Mutations in a nanobody designed against a Lactobacillus HicB antitoxin

The target is a HicB family antitoxin from a Lactobacillus type II toxin-antitoxin system. Its binding site spans strands, adjoining loops and an acidic helical surface.

Target sequence: MIGWMVAYIIMKNYPVIAKEYDDDGHYFVVTSPNVQGMVVEGDTLDEAIEEASYDIADWFEVKGKIENAVDPSDWYLEDDEKLAYVPVNLINFYKKYGEAEEQ

Starting nanobody: QVQLVESGGGLVQPGGRLRLSCAASGFTLKIRKMQWYRQSPGTERELVAAILVGSDASDYGDSVKGRFTISRDNAKTTVYLEMNSLKPEDTATYYCSALEKRTRYWGRGTQVTVSS

Modelled complex:
């Protein structure tokens, strides 16, 4: 019972905004009102989402605090923007901040 | 040897201005992103601003939006932080950070003190 509960807690999905560009080759930039100050890019949407997943996890680890995912249904999107979800692996956060209890 | 060197910190009155610089050198792979973080004693480290080296797309922490501007010098891998309308709560050590693939590098930091 506890093992699968821990695995469930380790991964969270965060809403992001992906903006497509075609001005110097084709690429995507990802930001999020949920994770302000996070900005990444990739040559494909999948690559940009992967960069965002690392960047969000790193941001939480630097802060020492996990932010909750918010409901993005009221976000305003421009014509060249779309909503995406980024799976974030929180295992390193819990290793860094959770291990002090065992000693 | 990878090196990030911050400069431009100092003491300033509330409402004042400062410009921080960060020069990056010794990177053998492409730097993807440069950032400013800050930290006061007894607080968590806070992301202030980030800029992507390729597109110059940028974003800011909520507490500094509209007051701070991140920019870079294309020729020298130097990043700037223009800091306007400074408040006592902006007092912190400001750290430059660079992301090379998945490896994050930090500068030593520069002190900014806003005193009334």
């Amino acid at each position: 019972m506890i093992g699968w509960m821990v695995a469930y807690i380790i991964m969270k999905n965060y809403p992001v905004i992906a903006k497509e560009y075609d001005d110097d080759g084709h690429y995507f930039v990802v930001t999020s009102p949920n994770v302000q100050g996070m900005v990444v890019e990739g040559d494909t949407l999948d690559e940009a989402i992967e960069e965002a997943s690392y960047d969000i996890a790193d941001w939480f680890e630097v802060k020492g605090k996990i932010e909750n995912a918010v409901d993005p249904s009221d976000w305003y999107l421009e014509d060249d923007e779309k909503l995406a979800y980024v799976p974030v692996n929180l295992i390193n956060f819990y290793k860094k901040y959770g291990e002090a209890e065992e000693q | 040897q990878v090196q990030l060197v911050e400069s431009g910190g100092g003491l300033v009155q509330p409402g004042g201005r400062l410009r921080l610089s960060c020069a990056a050198s010794g990177f053998t792979l492409k730097i993807r992103k440069m950032q400013w973080y800050r930290q006061s004693p007894g607080t968590e480290r806070e992301l202030v601003a980030a800029i992507l080296v390729g597109s110059d797309a940028s974003d800011y922490g909520d507490s500094v939006k509209g007051r701070f501007t991140i920019s870079r010098d294309n020729a020298k891998t130097t990043v700037y932080l223009e800091m306007n309308s400074l408040k006592p709560e902006d007092t912190a050590t400001y750290y430059c950070s660079a992301l090379e693939k998945r490896t994050r590098y930090w500068g030593r930091g520069t002190q900014v003190t806003v005193s009334s």

Residues are numbered sequentially along each chain, without an antibody numbering scheme. All structures and binding changes here are computational predictions, not observations. Each mutant is made from, and compared with, the best design so far, called the parent.

1. When R102K is modeled, the complex is destabilized. In the parent, R102 of CDR3 forms a salt bridge with target E51 and rests against target Y54; the mutant has no reliable binding pose. Lysine keeps the charge, so the reach or flat shape of arginine's guanidinium group may matter.

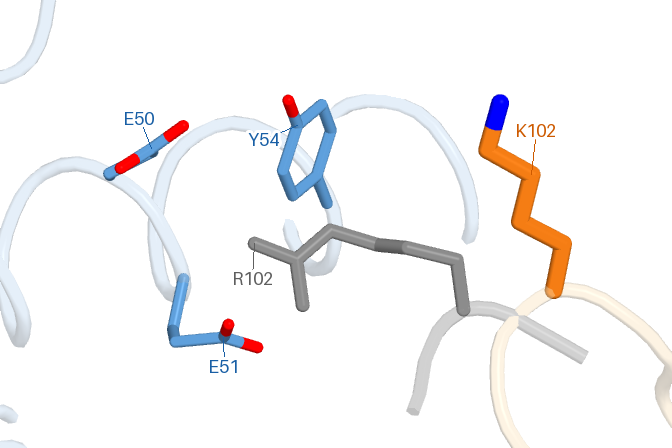
R102K near target E50, E51 and Y54, with the old side chain gray, the new one orange and target residues blue. These views use one predicted model apiece and draw its polar contacts as dashes; the text follows the consensus of the predictions, so the two can differ.

2. The combined L52Q, D59S and R102N change is predicted to hurt badly. In the parent's CDR2, L52 lies against target V39, V40 and E41, and D59 hydrogen-bonds to the backbone of target G37. The mutant replaces both, removes the charge at 102 and cannot be placed confidently. No single mutation can be blamed.

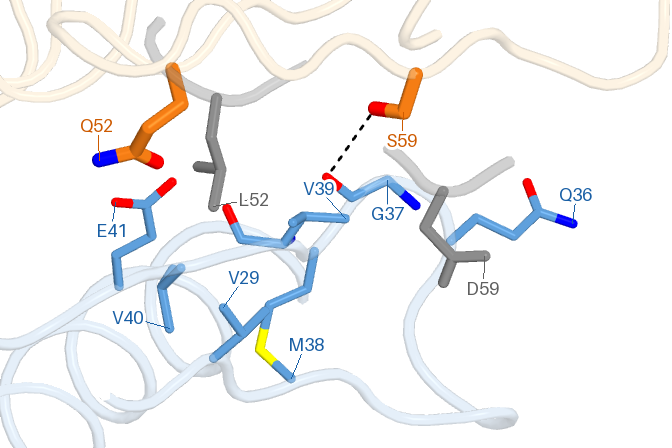
L52Q and D59S near target V29, G37 and V39 to E41.

3. Following L52S, the binder is expected to bind more weakly. No dependable pose emerges. Small, polar serine probably cannot cover target V39, V40 and E41 as leucine does.

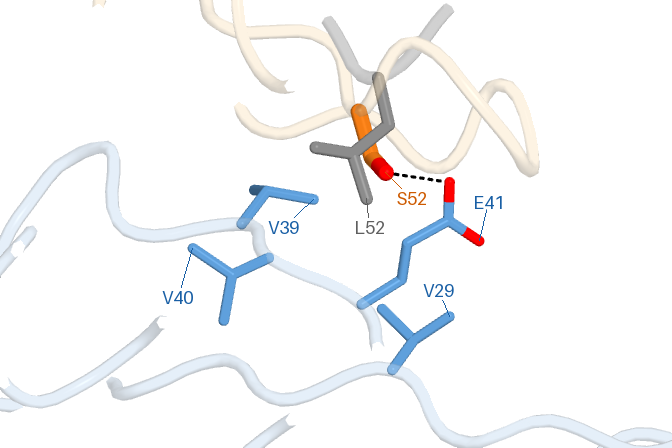
L52S near target V29, V39, V40 and E41.

4. For predicted binding, L99G is detrimental. L99 in CDR3 only grazes target D55, so its contacts do not explain why the mutant's pose becomes uncertain. Glycine may make the loop too flexible.

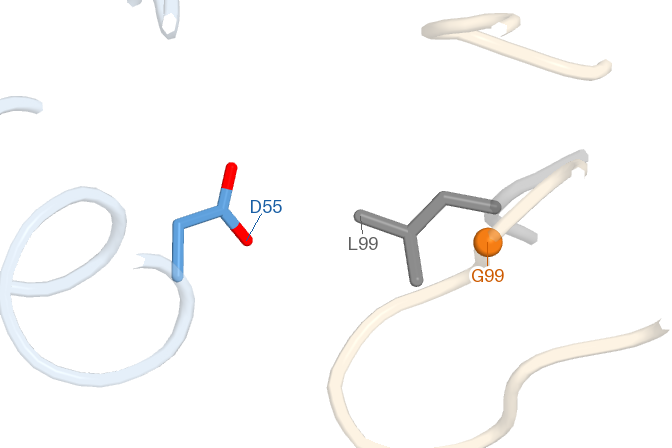
L99G near target D55.

5. The affinity of the R32H, D59Y and R104G mutant probably sinks far below the parent's. In the parent, R32 of CDR1 pairs with target E51, R104 of CDR3 pairs with target D58, and D59 bonds to target G37. The mutant lacks a convincing pose, and the three effects cannot be separated.

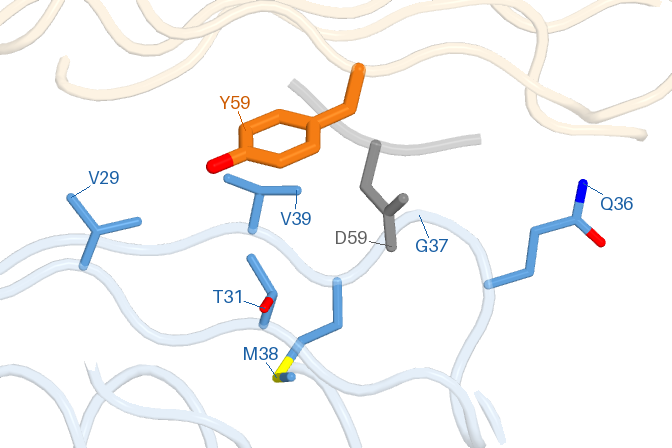
D59Y near target Q36, G37, M38 and V39.

6. With A57V introduced, the computed affinity rises. Both side chains at this CDR2 position touch target V29, but the larger valine may fit that nonpolar surface more snugly. Binder L52 now also reaches V29, and the backbones of binder G54 and S55 hydrogen-bond to target E41, although some packing on target Q36 and G37 is lost. This mutant becomes the parent.

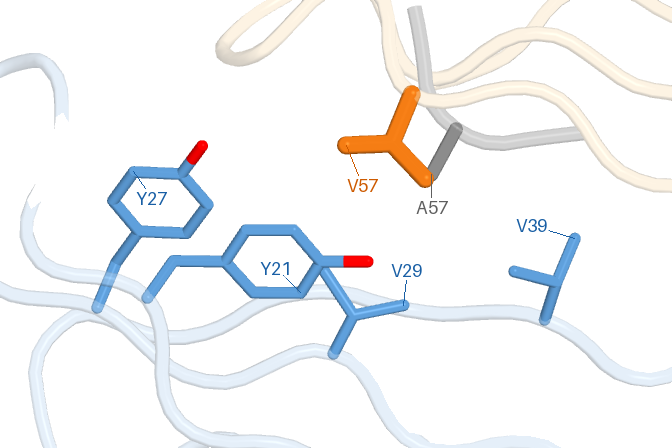
A57V near target Y21, Y27, V29 and V39.

7. Modeling L29S, G54R and S55K together gives a more stable complex. In CDR2, G54 offers only a backbone hydrogen bond to target E41, whereas R54 forms salt bridges with target D24, E41 and D43, bonds to the D24 backbone and lies against Y27. K55 gives up serine's bonds to E41 but pairs with target D23 and packs against Y21 and Y27. Binder R32 gains salt bridges to target E41 and E47, while position 29 in CDR1 makes no lasting contact in either form. Charge complementarity is a likely cause, though no mutation is isolated. All three are carried forward.

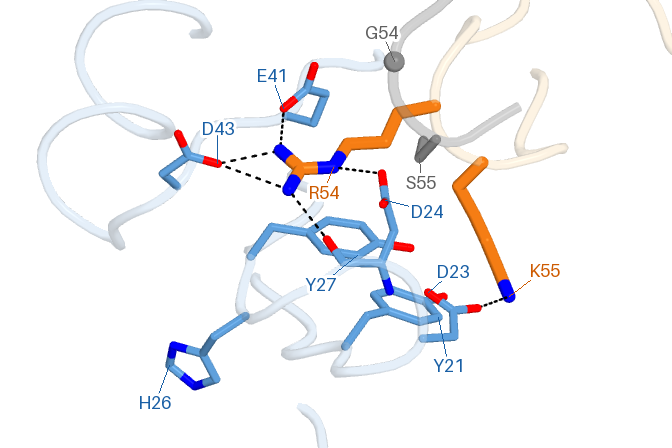
G54R and S55K near target Y21, D23, D24, Y27, E41 and D43.

8. The R54L change seems to hurt predicted binding. Leucine has no persistent target contact, so arginine's links to target D24, E41 and D43 disappear. Binder R32 also loses target E47 and E51. An uncharged side chain appears poorly suited to this acidic cluster.

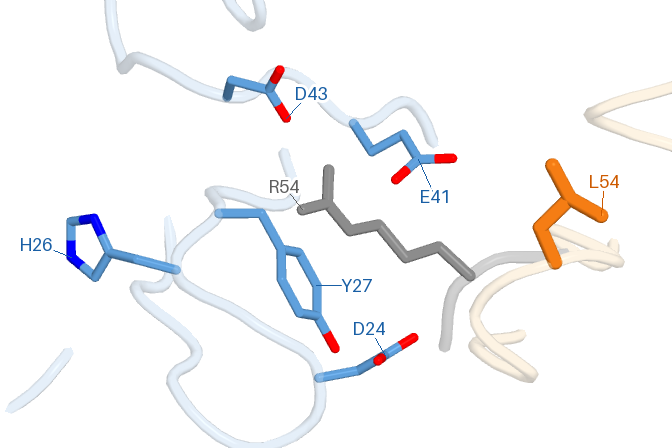
R54L near target D24, Y27, E41 and D43.

9. Following R104H, the binder is predicted to bind more strongly. The salt bridge to target D58 is lost, and histidine makes no stable contact in its place. Elsewhere, framework Y60 gains a backbone-to-backbone hydrogen bond with target G37, while framework packing on target W59 and V62 diminishes. These contacts do not clearly explain the gain. R104H joins the parent.

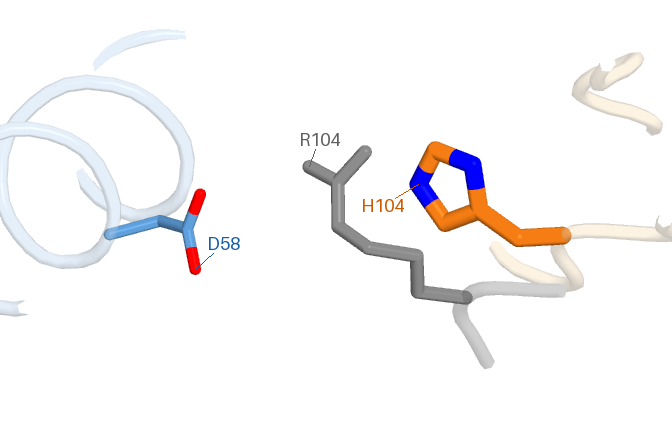
R104H near target D58.

10. In the model, D59L is strongly detrimental to binding. Leucine packs against target G37 and V39, but its side chain cannot make aspartate's hydrogen bond to the G37 backbone. Binder Y60 also loses its bond to G37, and binder D62 its packing on target Q36. Added nonpolar contact apparently cannot replace these interactions.

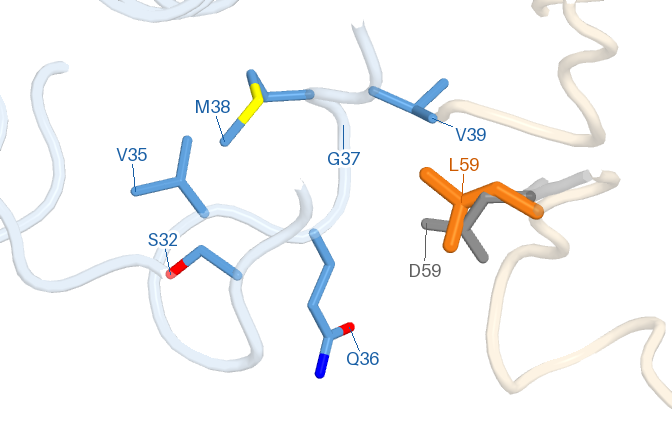
D59L near target Q36, G37, M38 and V39.

11. The R102L mutant's affinity probably falls below the parent's. R102 here forms salt bridges with target E50 and E51, and both packs against and hydrogen-bonds to target Y54. Leucine merely brushes E51. Together with R102K, this suggests that the helix prefers arginine's combination of charge and shape.

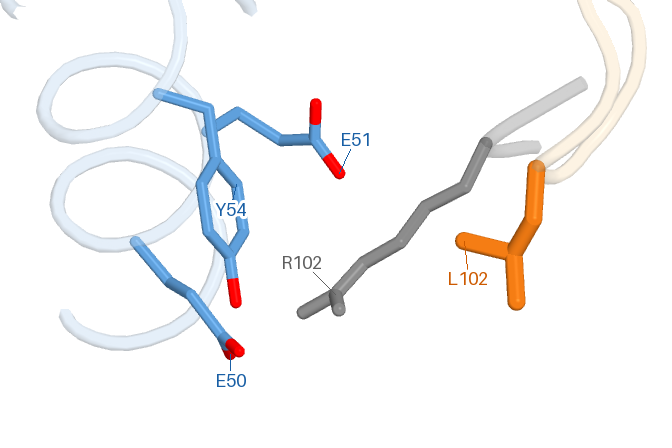
R102L near target E50, E51 and Y54.

12. With R32N, K33N and R54P introduced, the predicted affinity drops sharply. In the parent, R32 pairs with target E41 and E47, its CDR1 neighbor K33 pairs with target D55 and bonds to the V39 backbone, and R54 engages the acidic cluster. No trustworthy pose remains. Losing three positive charges is a plausible cause, and proline may also distort CDR2.

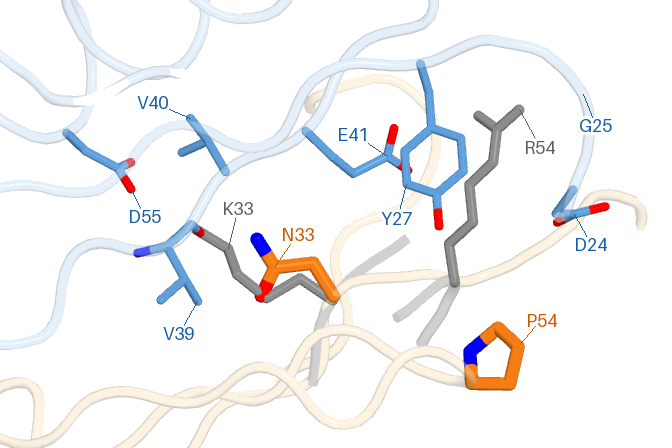
R54P and K33N, with the mutant laid onto the parent's pose, near target D24, Y27, V39, E41 and D55.

13. When I51G, D59G and L99W are modeled, the complex is less stable. Position 51 in CDR2 only skims target V39 before and after, and W99 trades a marginal contact with target E51 for marginal ones with D55 and D58. The clearest loss is the hydrogen bond from D59 to target G37, although the other mutations may contribute.

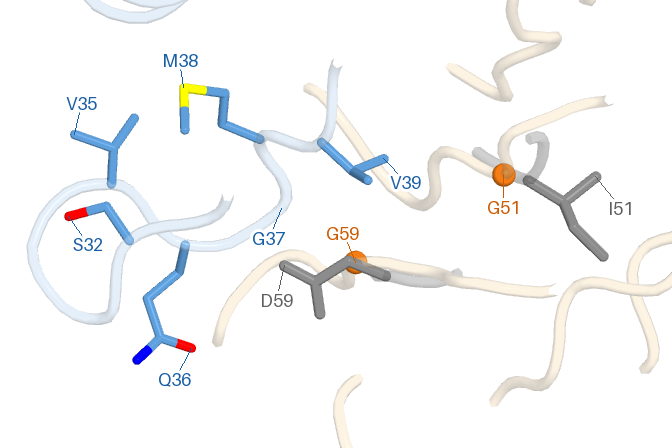
D59G and I51G near target Q36, G37, M38 and V39.

14. The R54Y change appears very harmful to computed binding. Tyrosine finds no steady partner in place of arginine's salt bridges, and the binder shifts on the target. Binder K55 loses target Y21 and D23. The framework gains contact with target W59 and V62, evidently without compensating.

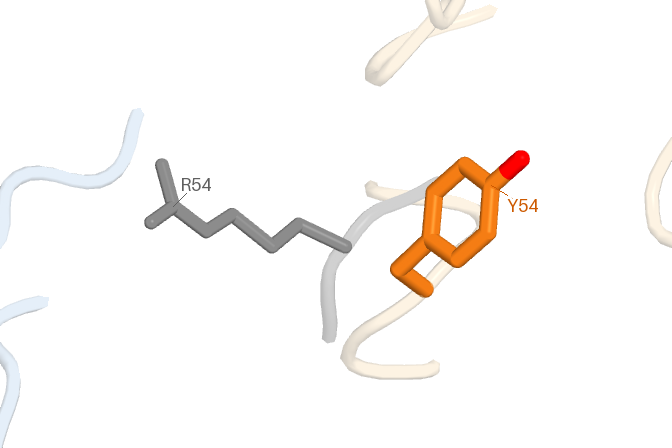
R54Y, with the parent laid onto the new pose and no target residue close enough to draw.

15. Following L52R, the binder is expected to bind far more weakly. L52 in the parent covers target V29, V39, V40 and E41, while the mutant has no well-defined pose. Although E41 is acidic, this patch is largely nonpolar and probably accommodates a long, charged side chain poorly.

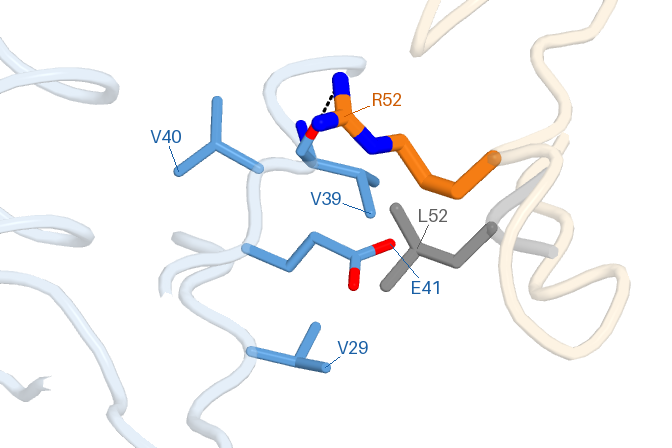
L52R near target V29, V39, V40 and E41.

16. For modeled binding, R54M is highly detrimental. Methionine is long and flexible like arginine, but uncharged, and holds no contact with the target. The pose shifts, and binder R32 loses its bonds to target E41. As with leucine and tyrosine, the missing charge and hydrogen bonds are the likely cause.

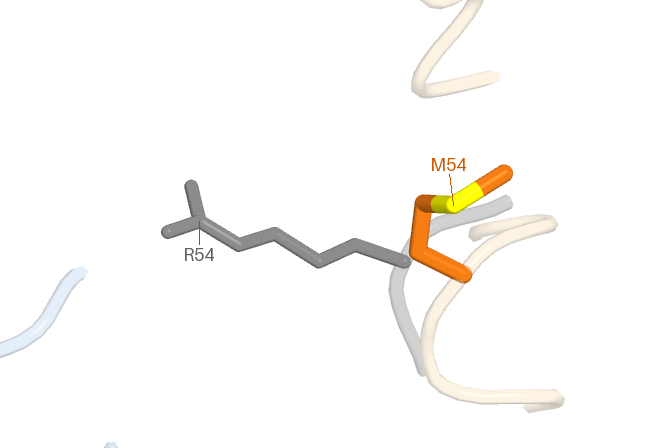
R54M, with the parent laid onto the new pose and no target residue near enough to show.

The best design is mutant 9, which carries L29S, G54R, S55K, A57V and R104H. It is predicted to bind far better than the starting nanobody, with a confidently modeled interface.

Final nanobody: QVQLVESGGGLVQPGGRLRLSCAASGFTSKIRKMQWYRQSPGTERELVAAILVRKDVSDYGDSVKGRFTISRDNAKTTVYLEMNSLKPEDTATYYCSALEKRTHYWGRGTQVTVSS

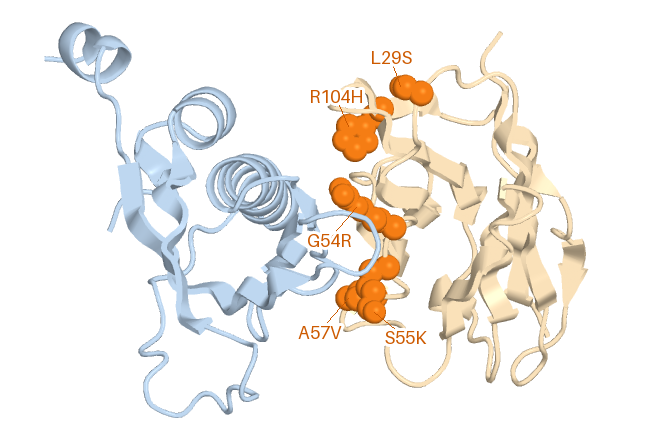
The final complex, with the target pale blue, the binder pale orange and side chains that differ from the start as orange spheres.

The predictions favor a binder that meets this target's acidic patches with positive charge. Arginine is preferred at binder position 54, facing target D24, E41 and D43, and at 102, facing target E50, E51 and Y54. Binder R32, K33 and K55 add salt bridges, though none is tested alone. Against the nonpolar patch at target V29 and V39, the predictions favor leucine at 52 and valine over alanine at 57. At 59 they favor aspartate, which hydrogen-bonds to the target G37 backbone.

They disfavor uncharged residues at 54, lysine or leucine at 102, serine or arginine at 52, leucine at 59 and glycine at 99. Not every salt bridge is worth keeping: histidine at 104 is predicted to do better than an arginine paired with target D58.